# Designing a minibinder for group IID secretory phospholipase A2

The target surface covered by the starting binder combined exposed aromatic rings and leucines with a rim of lysine and arginine. It belongs to group IID secretory phospholipase A2 (isoform X1) from Grammomys surdaster. All structures and binding outcomes described here were computed, not measured.

Target sequence: MWAAAGWTLSESGGLRLLIGVTATQGGLLNLNKMVNHMTGKKAAFNYWPYGCHCGLGGKGQPKDATDWCCQKHDCCYAHLKTDGCRSLTDNYKYSISQGVIQCSDRGSWCERQLCACDKEVALCLKQNLDSFNKRLRYYWRPHCKGKTPTC

Starting binder, 91 residues: GMSSEEKEEEEEEDNKRMFEYTKRAFEELKEMFEEIKDKLPEETVEEIERKMKRAERLKKKVEKTGDVKVIEEMLEIVAFLLMLVNDKKNQ

Here is the predicted structure of the unmutated complex.
Amino acid sequence: MWAAAGWTLSESGGLRLLIGVTATQGGLLNLNKMVNHMTGKKAAFNYWPYGCHCGLGGKGQPKDATDWCCQKHDCCYAHLKTDGCRSLTDNYKYSISQGVIQCSDRGSWCERQLCACDKEVALCLKQNLDSFNKRLRYYWRPHCKGKTPTC
Amino acid sequence: GMSSEEKEEEEEEDNKRMFEYTKRAFEELKEMFEEIKDKLPEETVEEIERKMKRAERLKKKVEKTGDVKVIEEMLEIVAFLLMLVNDKKNQ
């Protein structure tokens, strides 16, 4: 029987596993929380599978205003990647009060810029809630056609 | 406008679309992972494989129960792994 202490420190201890997954997902967790708060929608189920540019990378013509928000966000991340930032591992600090997102002045340049990218998309998604189309959720990416916009 | 019965039918259809999407995304993940598996550290491969085994168990549980919360957990795992594997593929 493997030792519970070793398992809590590595893979089976629940808390250790959750901490490891959380640390790997740091920036993604911030983005999810920010979008959830600003839009009132769970990002994982309403935005990650949305259109052609939300969630994992994108190709083709964005389907609507919400999808365009995501295309701009993809470009924001791509710019930071060329500057050496790592979007999944750079973990910024921020706060939200009365619908205002404030990125911390503290942290590395990459953390501050990543926060700015995420703030921009969260506000963009909120501003376009009136045209959000639930039929574009779970859109199958191979159906994305047309010219992929350049950044 | 919509009756209670119509809302329940719409929710069931959304859950079906969510599950079908999640299953397709899981198959895409499997393909992408196999393409780069030999280029990844052994510890990373083991972590991904553990989570993929978890996703497979959740898939079977959805097939038996239709529980939307199980579909949601499966999608969260699959989405995370797709982002991770795509990031590693582009390194």

The binder's first helix set Glu10 and Asp14 against the target's Lys134 and Arg137, and Tyr21 against its Trp48, Pro49 and Tyr138. The third helix lay across the target's Phe45, Trp48 and Leu56. Each trial changed the baseline, meaning the best design so far.

## Trial 1: E72D

Computed against the baseline, E72D was strongly negative for binding. The binder's Glu72, in helix 3, rested on target Phe45. Aspartate kept that contact, but the binder shifted. Being shorter and less suited to helices, it may have met the ring less comfortably. Glu72 stayed.

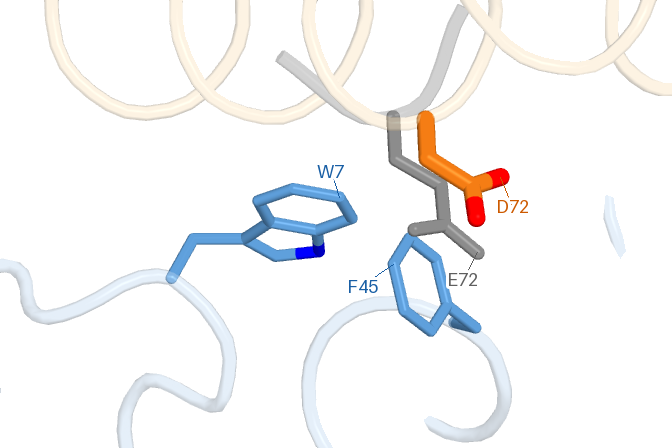
E72D near target Trp7 and Phe45, with the old side chain gray, the new one orange and target residues blue. Dashes in these pictures mark polar contacts in a single prediction; the text goes by what most predictions agree on, which may be fewer bonds.

## Trial 2: E10Q and E76D

E10Q with E76D was expected to weaken binding. Neutralizing binder position 10 removed its salt bridge to target Lys134. In helix 3, Glu76 had leaned on target Phe45, whereas aspartate only grazed Ala44 and Phe45, and the binder moved. Lost charge, lost reach or both could have been responsible. Neither change was kept.

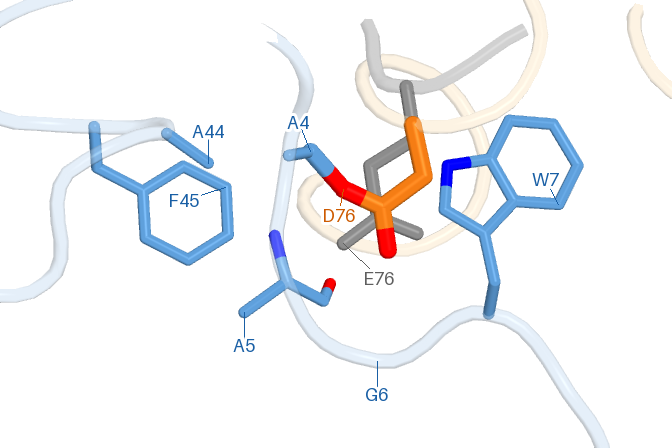
E76D near target Trp7, Ala44 and Phe45.

## Trial 3: I71A

With I71A, predicted binding improved. Neither side chain at this helix 3 position held a steady target contact. However, the binder repositioned: its Leu84 reached target Gln25, and its Asp87 met Thr89 and hydrogen-bonded to the Leu88 backbone, while its Met18 left Phe45. The benefit was presumably indirect, perhaps through altered packing between the binder's helices. Ala71 entered the baseline.

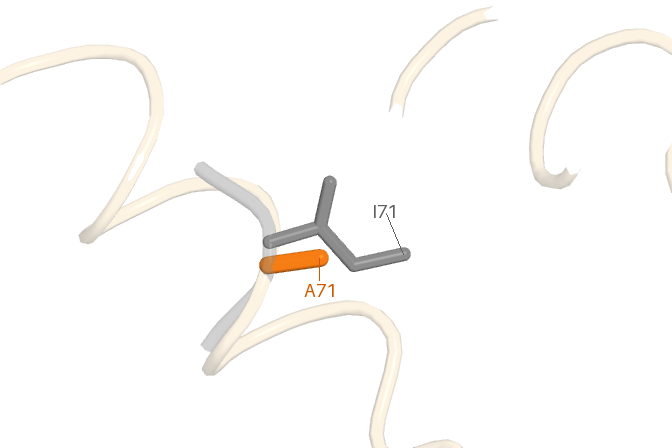
I71A, with no target residue near enough to be drawn.

## Trial 4: K51N and A79V

Computationally, the binder carrying K51N and A79V bound more favorably than the baseline. In helix 2, Lys51 had lacked a lasting partner, but asparagine settled against target Leu18. In helix 3, valine kept alanine's contact with target Trp48, offering the ring more nonpolar surface. Binder Phe80 also gained target Leu15. Closer packing plausibly helped, although the changes' contributions could not be separated. Both were carried forward.

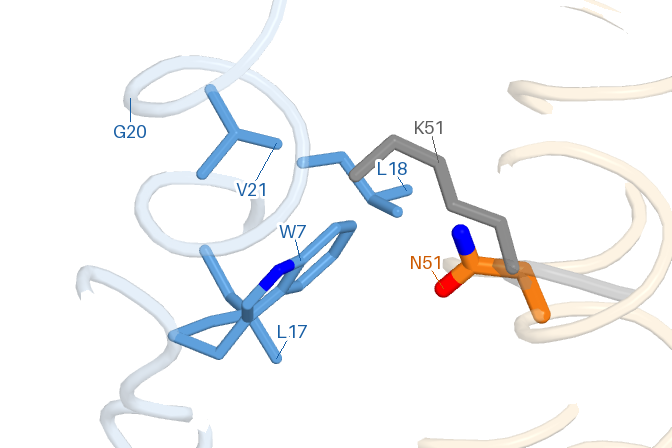
K51N near target Leu17, Leu18, Gly20 and Val21.

## Trial 5: R24K and F80H

Computed against the baseline, R24K with F80H was positive for binding. Lysine, like arginine, lay on target Trp140. Binder Phe80 had sat among target Leu15, Leu18, Gln25, Leu28 and Leu29. Histidine gave up Gln25 and Leu29 but hydrogen-bonded to Asn32, so a ring with polar nitrogens seemed to suit this partly polar pocket. Binder Tyr21, Val79 and Leu84 also gained target Tyr139, Ala44 and Leu28, respectively. The credit belonged to the pair, and both joined the baseline.

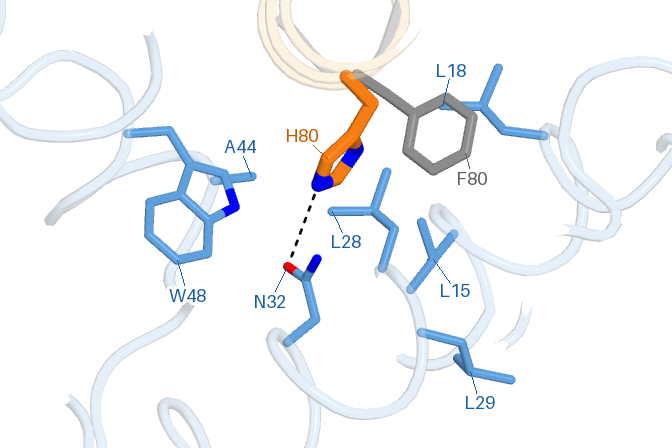
F80H among target Leu15, Leu18, Leu28 and Asn32.

## Trial 6: E76R and L81F

E76R with L81F was expected to weaken binding greatly. Binder Glu76 had fitted against target Gly14 and Ala44, but the longer, oppositely charged arginine lay on Trp7 and Phe45 instead. Phenylalanine at binder position 81 lost leucine's contact with target Leu18. The binder shifted, suggesting that one or both bulkier side chains fitted poorly. Both were discarded.

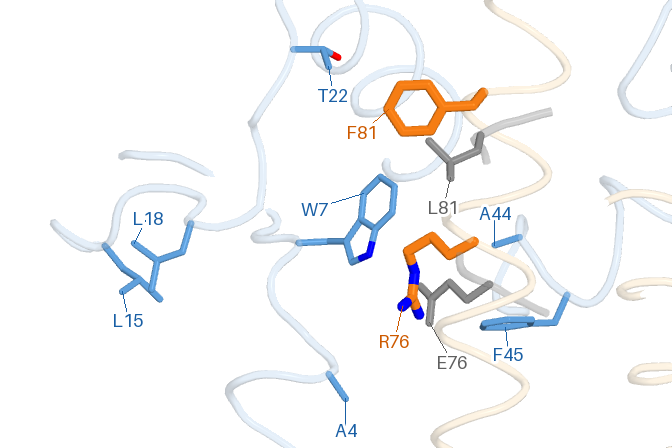
E76R and L81F near target Trp7, Leu18, Ala44 and Phe45.

## Trial 7: M18N and N86G

With M18N and N86G, predicted binding suffered severely. Binder Met18 had rested on target Tyr138, and binder Asn86 on target Leu56. The variant could not be placed reliably, so its contacts were unknown. Asparagine offers a ring less nonpolar surface than methionine, and glycine tends to loosen helices, so either might have hurt. The baseline stood.

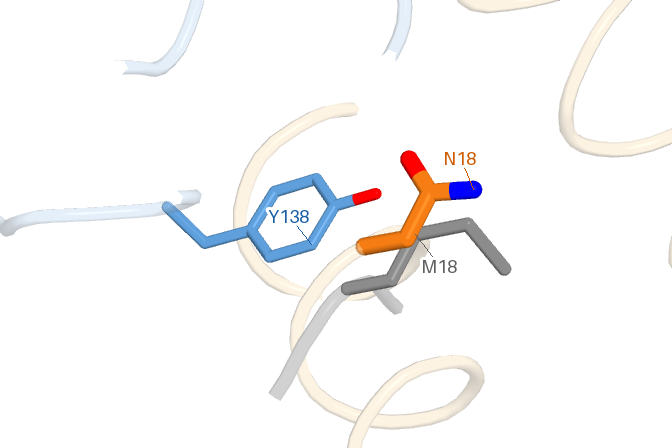
M18N beside target Tyr138.

## Trial 8: V79A and H80F

Computationally, the binder carrying V79A and H80F bound far less favorably than the baseline. Restoring these starting residues shifted the binder. Alanine lost valine's hold on target Ala44 and Trp48. Phenylalanine touched target Trp7, Leu18, Thr22 and Leu28 but could not supply the hydrogen bond to Asn32. This supported Val79 and His80 as a pair, without ranking them, and both stayed.

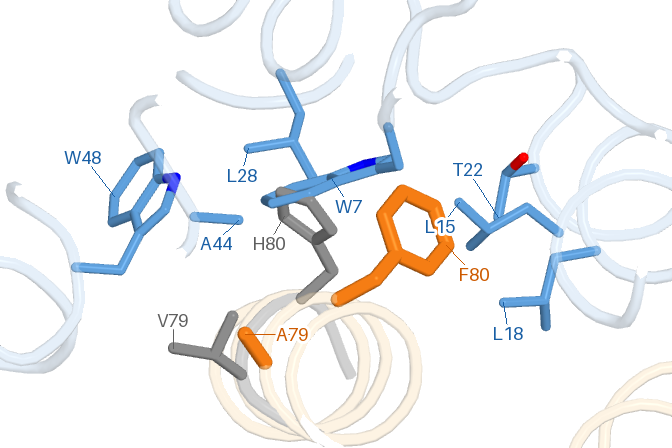
V79A and H80F near target Leu18, Leu28, Ala44 and Trp48.

## Trial 9: R54L

Computed against the baseline, R54L was flat for binding. The binder's Arg54, in helix 2, only brushed target Leu17, and leucine found no steady partner. Elsewhere, binder His80 gained a hydrogen bond to target Trp48, while binder Leu81 left target Leu18. The position appeared peripheral, and Arg54 remained.

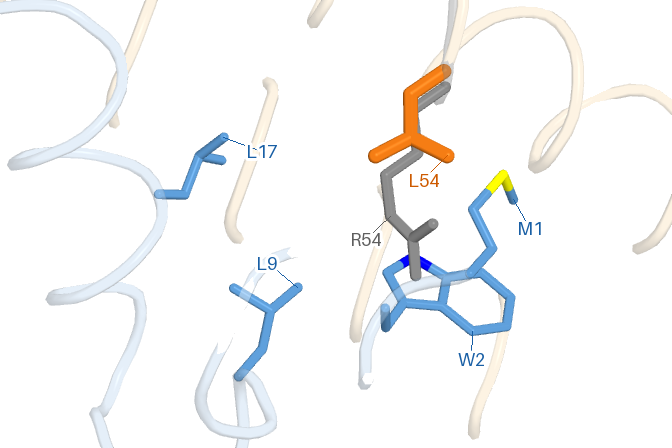
R54L near target Trp2, Leu9 and Leu17.

## Trial 10: E73A

E73A was expected to leave binding about as it was. Neither residue at this helix 3 position engaged the target steadily. The binder moved and its Glu10 lost the salt bridge to target Lys134, hinting that this bridge was dispensable. The change was not adopted.

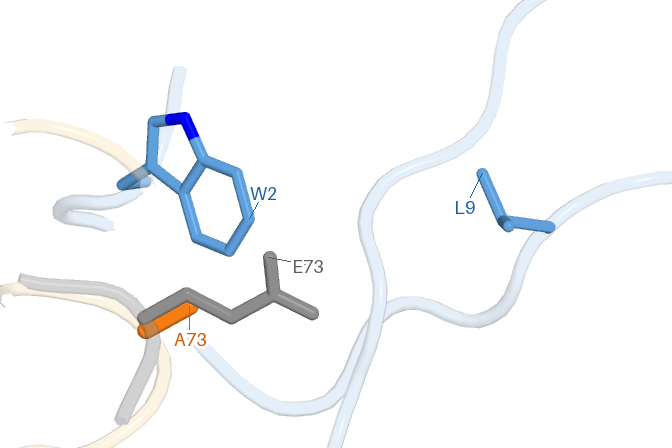
E73A near target Trp2 and Leu9.

## Trial 11: R54Y

With R54Y, predicted binding was essentially unaffected. Tyrosine lost arginine's light touch on target Leu17 and formed no lasting contact. Binder His80 again hydrogen-bonded to target Trp48, while it and Leu81 left target Leu18. Charged, aliphatic and aromatic residues thus seemed similarly acceptable here. The baseline kept Arg54.

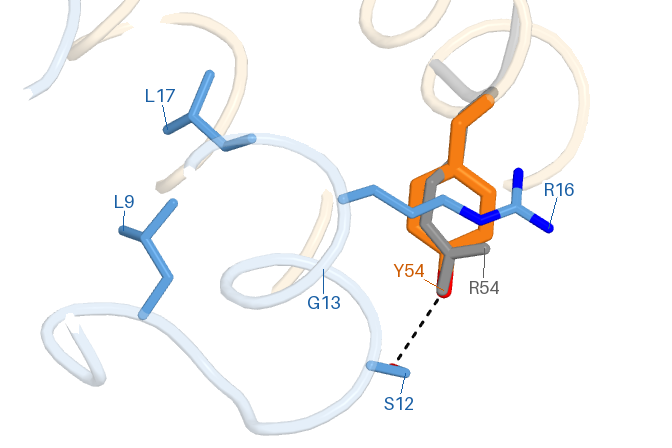
R54Y near target Leu9, Arg16 and Leu17.

## Trial 12: L82N

Computationally, the binder carrying L82N bound much less favorably than the baseline. Both residues only skimmed target Leu56, so direct contact explained little. The binder shifted: its Glu76 and Val79 left target Ala44, and its His80 stopped packing against Asn32. Leucine may have steadied helix 3 in a way that polar asparagine could not. Leu82 stayed.

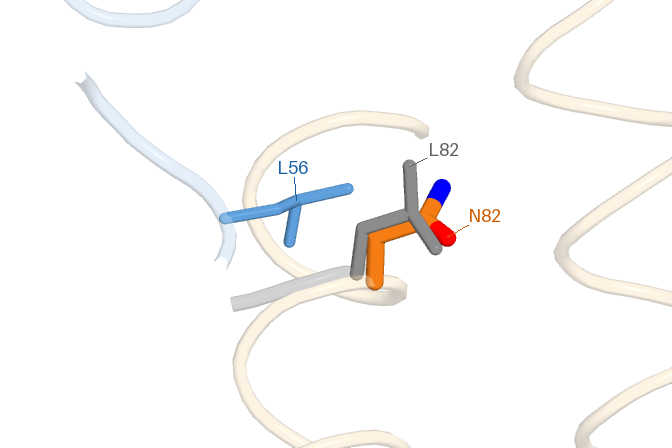
L82N beside target Leu56.

## Trial 13: D14Y and E73D

Computed against the baseline, D14Y with E73D was strongly negative for binding. Binder Asp14 had formed a salt bridge with target Arg137. Tyrosine instead lay against Arg137 and Tyr138, hydrogen-bonding to the latter, and the binder moved. Position 73 still had no steady contact. The lost charge pair was a plausible cause, though aspartate at 73 could also have weakened its helix. Both were dropped.

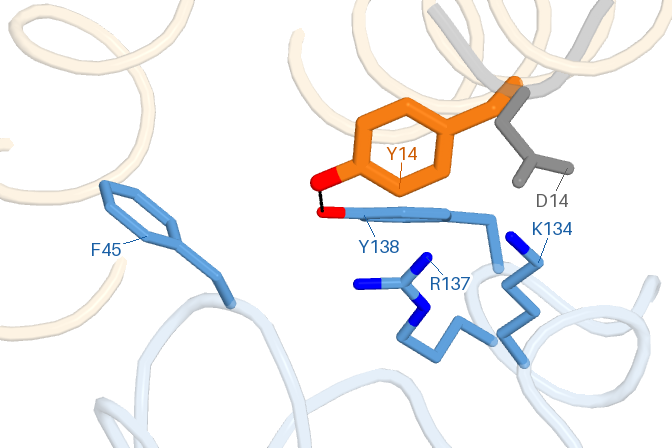
D14Y near target Lys134, Arg137 and Tyr138.

## Trial 14: A25M and E28V

A25M with E28V was expected to weaken binding sharply. In helix 1, methionine pressed on target Trp140, which alanine had only brushed. Valine kept glutamate's faint contact with Trp140 but lost Leu56. The binder shifted, its Glu76 and Val79 leaving target Ala44, so the added bulk may have displaced better packing elsewhere. Neither change was retained.

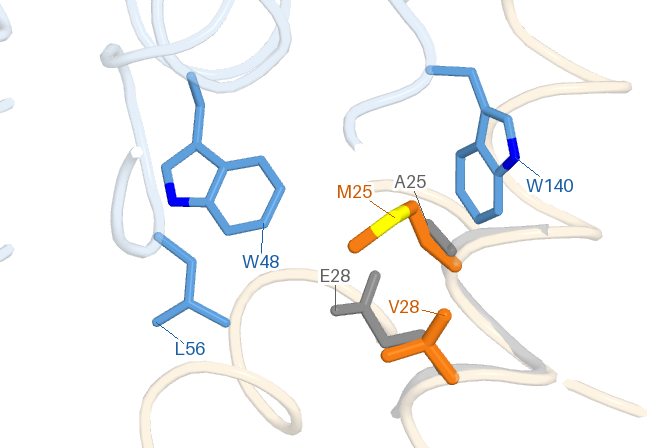
A25M and E28V near target Trp48, Leu56 and Trp140.

## Trial 15: I48M

With I48M, predicted binding hardly changed. The binder's Ile48, in helix 2, touched target Thr22, and the more flexible methionine did not hold that contact. Binder His80 lost target Leu15 but hydrogen-bonded to target Trp48. Either the lost contacts mattered little or the new one compensated. Ile48 remained.

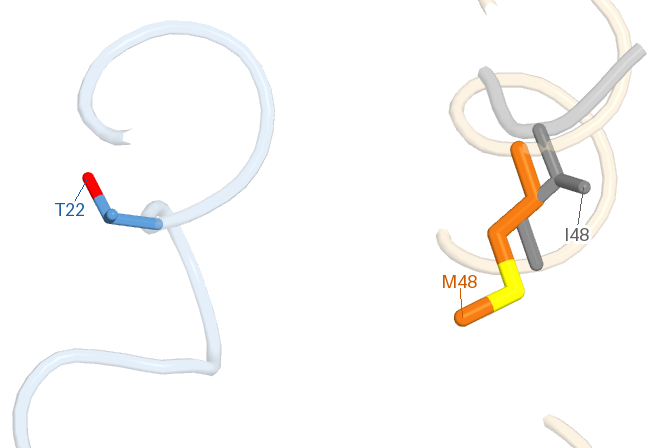
I48M beside target Thr22.

## Trial 16: L82H and Q91M

Computationally, the binder carrying L82H and Q91M bound far less favorably than the baseline. Histidine met target Leu56 more fully than leucine had. At the binder's tail, methionine kept only Arg86 among glutamine's faint target contacts. The binder shifted, and its His80 lost the hydrogen bond to target Asn32. As in trial 12, a polar residue at 82 may have unsettled helix 3, although Q91M could have contributed. Both were set aside.

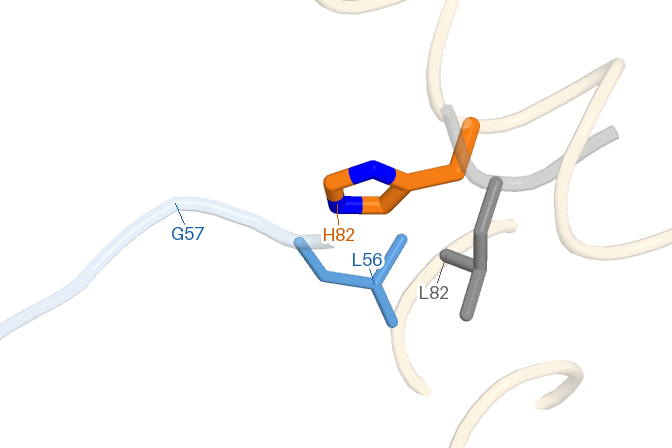
L82H near target Leu56 and Gly57.

## The best design and what the target asks for

The best design came from trial 5 and carried R24K, K51N, I71A, A79V and F80H. It was predicted to bind far better than the start, with a confidently modelled interface.

Final binder: GMSSEEKEEEEEEDNKRMFEYTKKAFEELKEMFEEIKDKLPEETVEEIERNMKRAERLKKKVEKTGDVKVAEEMLEIVVHLLMLVNDKKNQ

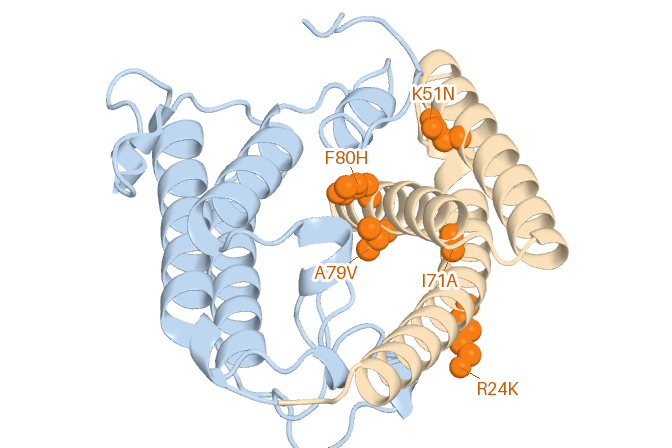
The final complex, with the target pale blue, the binder pale orange and side chains differing from the start as orange spheres.

The predictions favored a closely seated helix 3, with nonpolar Val79 on the target's Ala44 and Trp48, and the polar ring of His80 between its leucines and Asn32. They preferred glutamate to aspartate at binder position 72, a small alanine at 71 and leucine at 82, even though the last two made little direct contact.

Much of the remaining evidence came from paired changes and was less certain. It favored keeping the binder's Glu76 by target Ala44, acidic Asp14 opposite Arg137, nonpolar Met18 on Tyr138, and Asn51 and Leu81 on Leu18. Binder Tyr21, never varied, and Lys24 covered the target's aromatic loop around Trp140. Binder positions 48, 54 and 73 tolerated the substitutions tried singly.

The predictions argued against polar residues at binder position 82 and, more tentatively, against extra bulk at 25, 76 or 81 and glycine at 86. A new local contact was a poor bargain when helix 3 lost its packing against the target's Ala44 or its hydrogen bond to Asn32.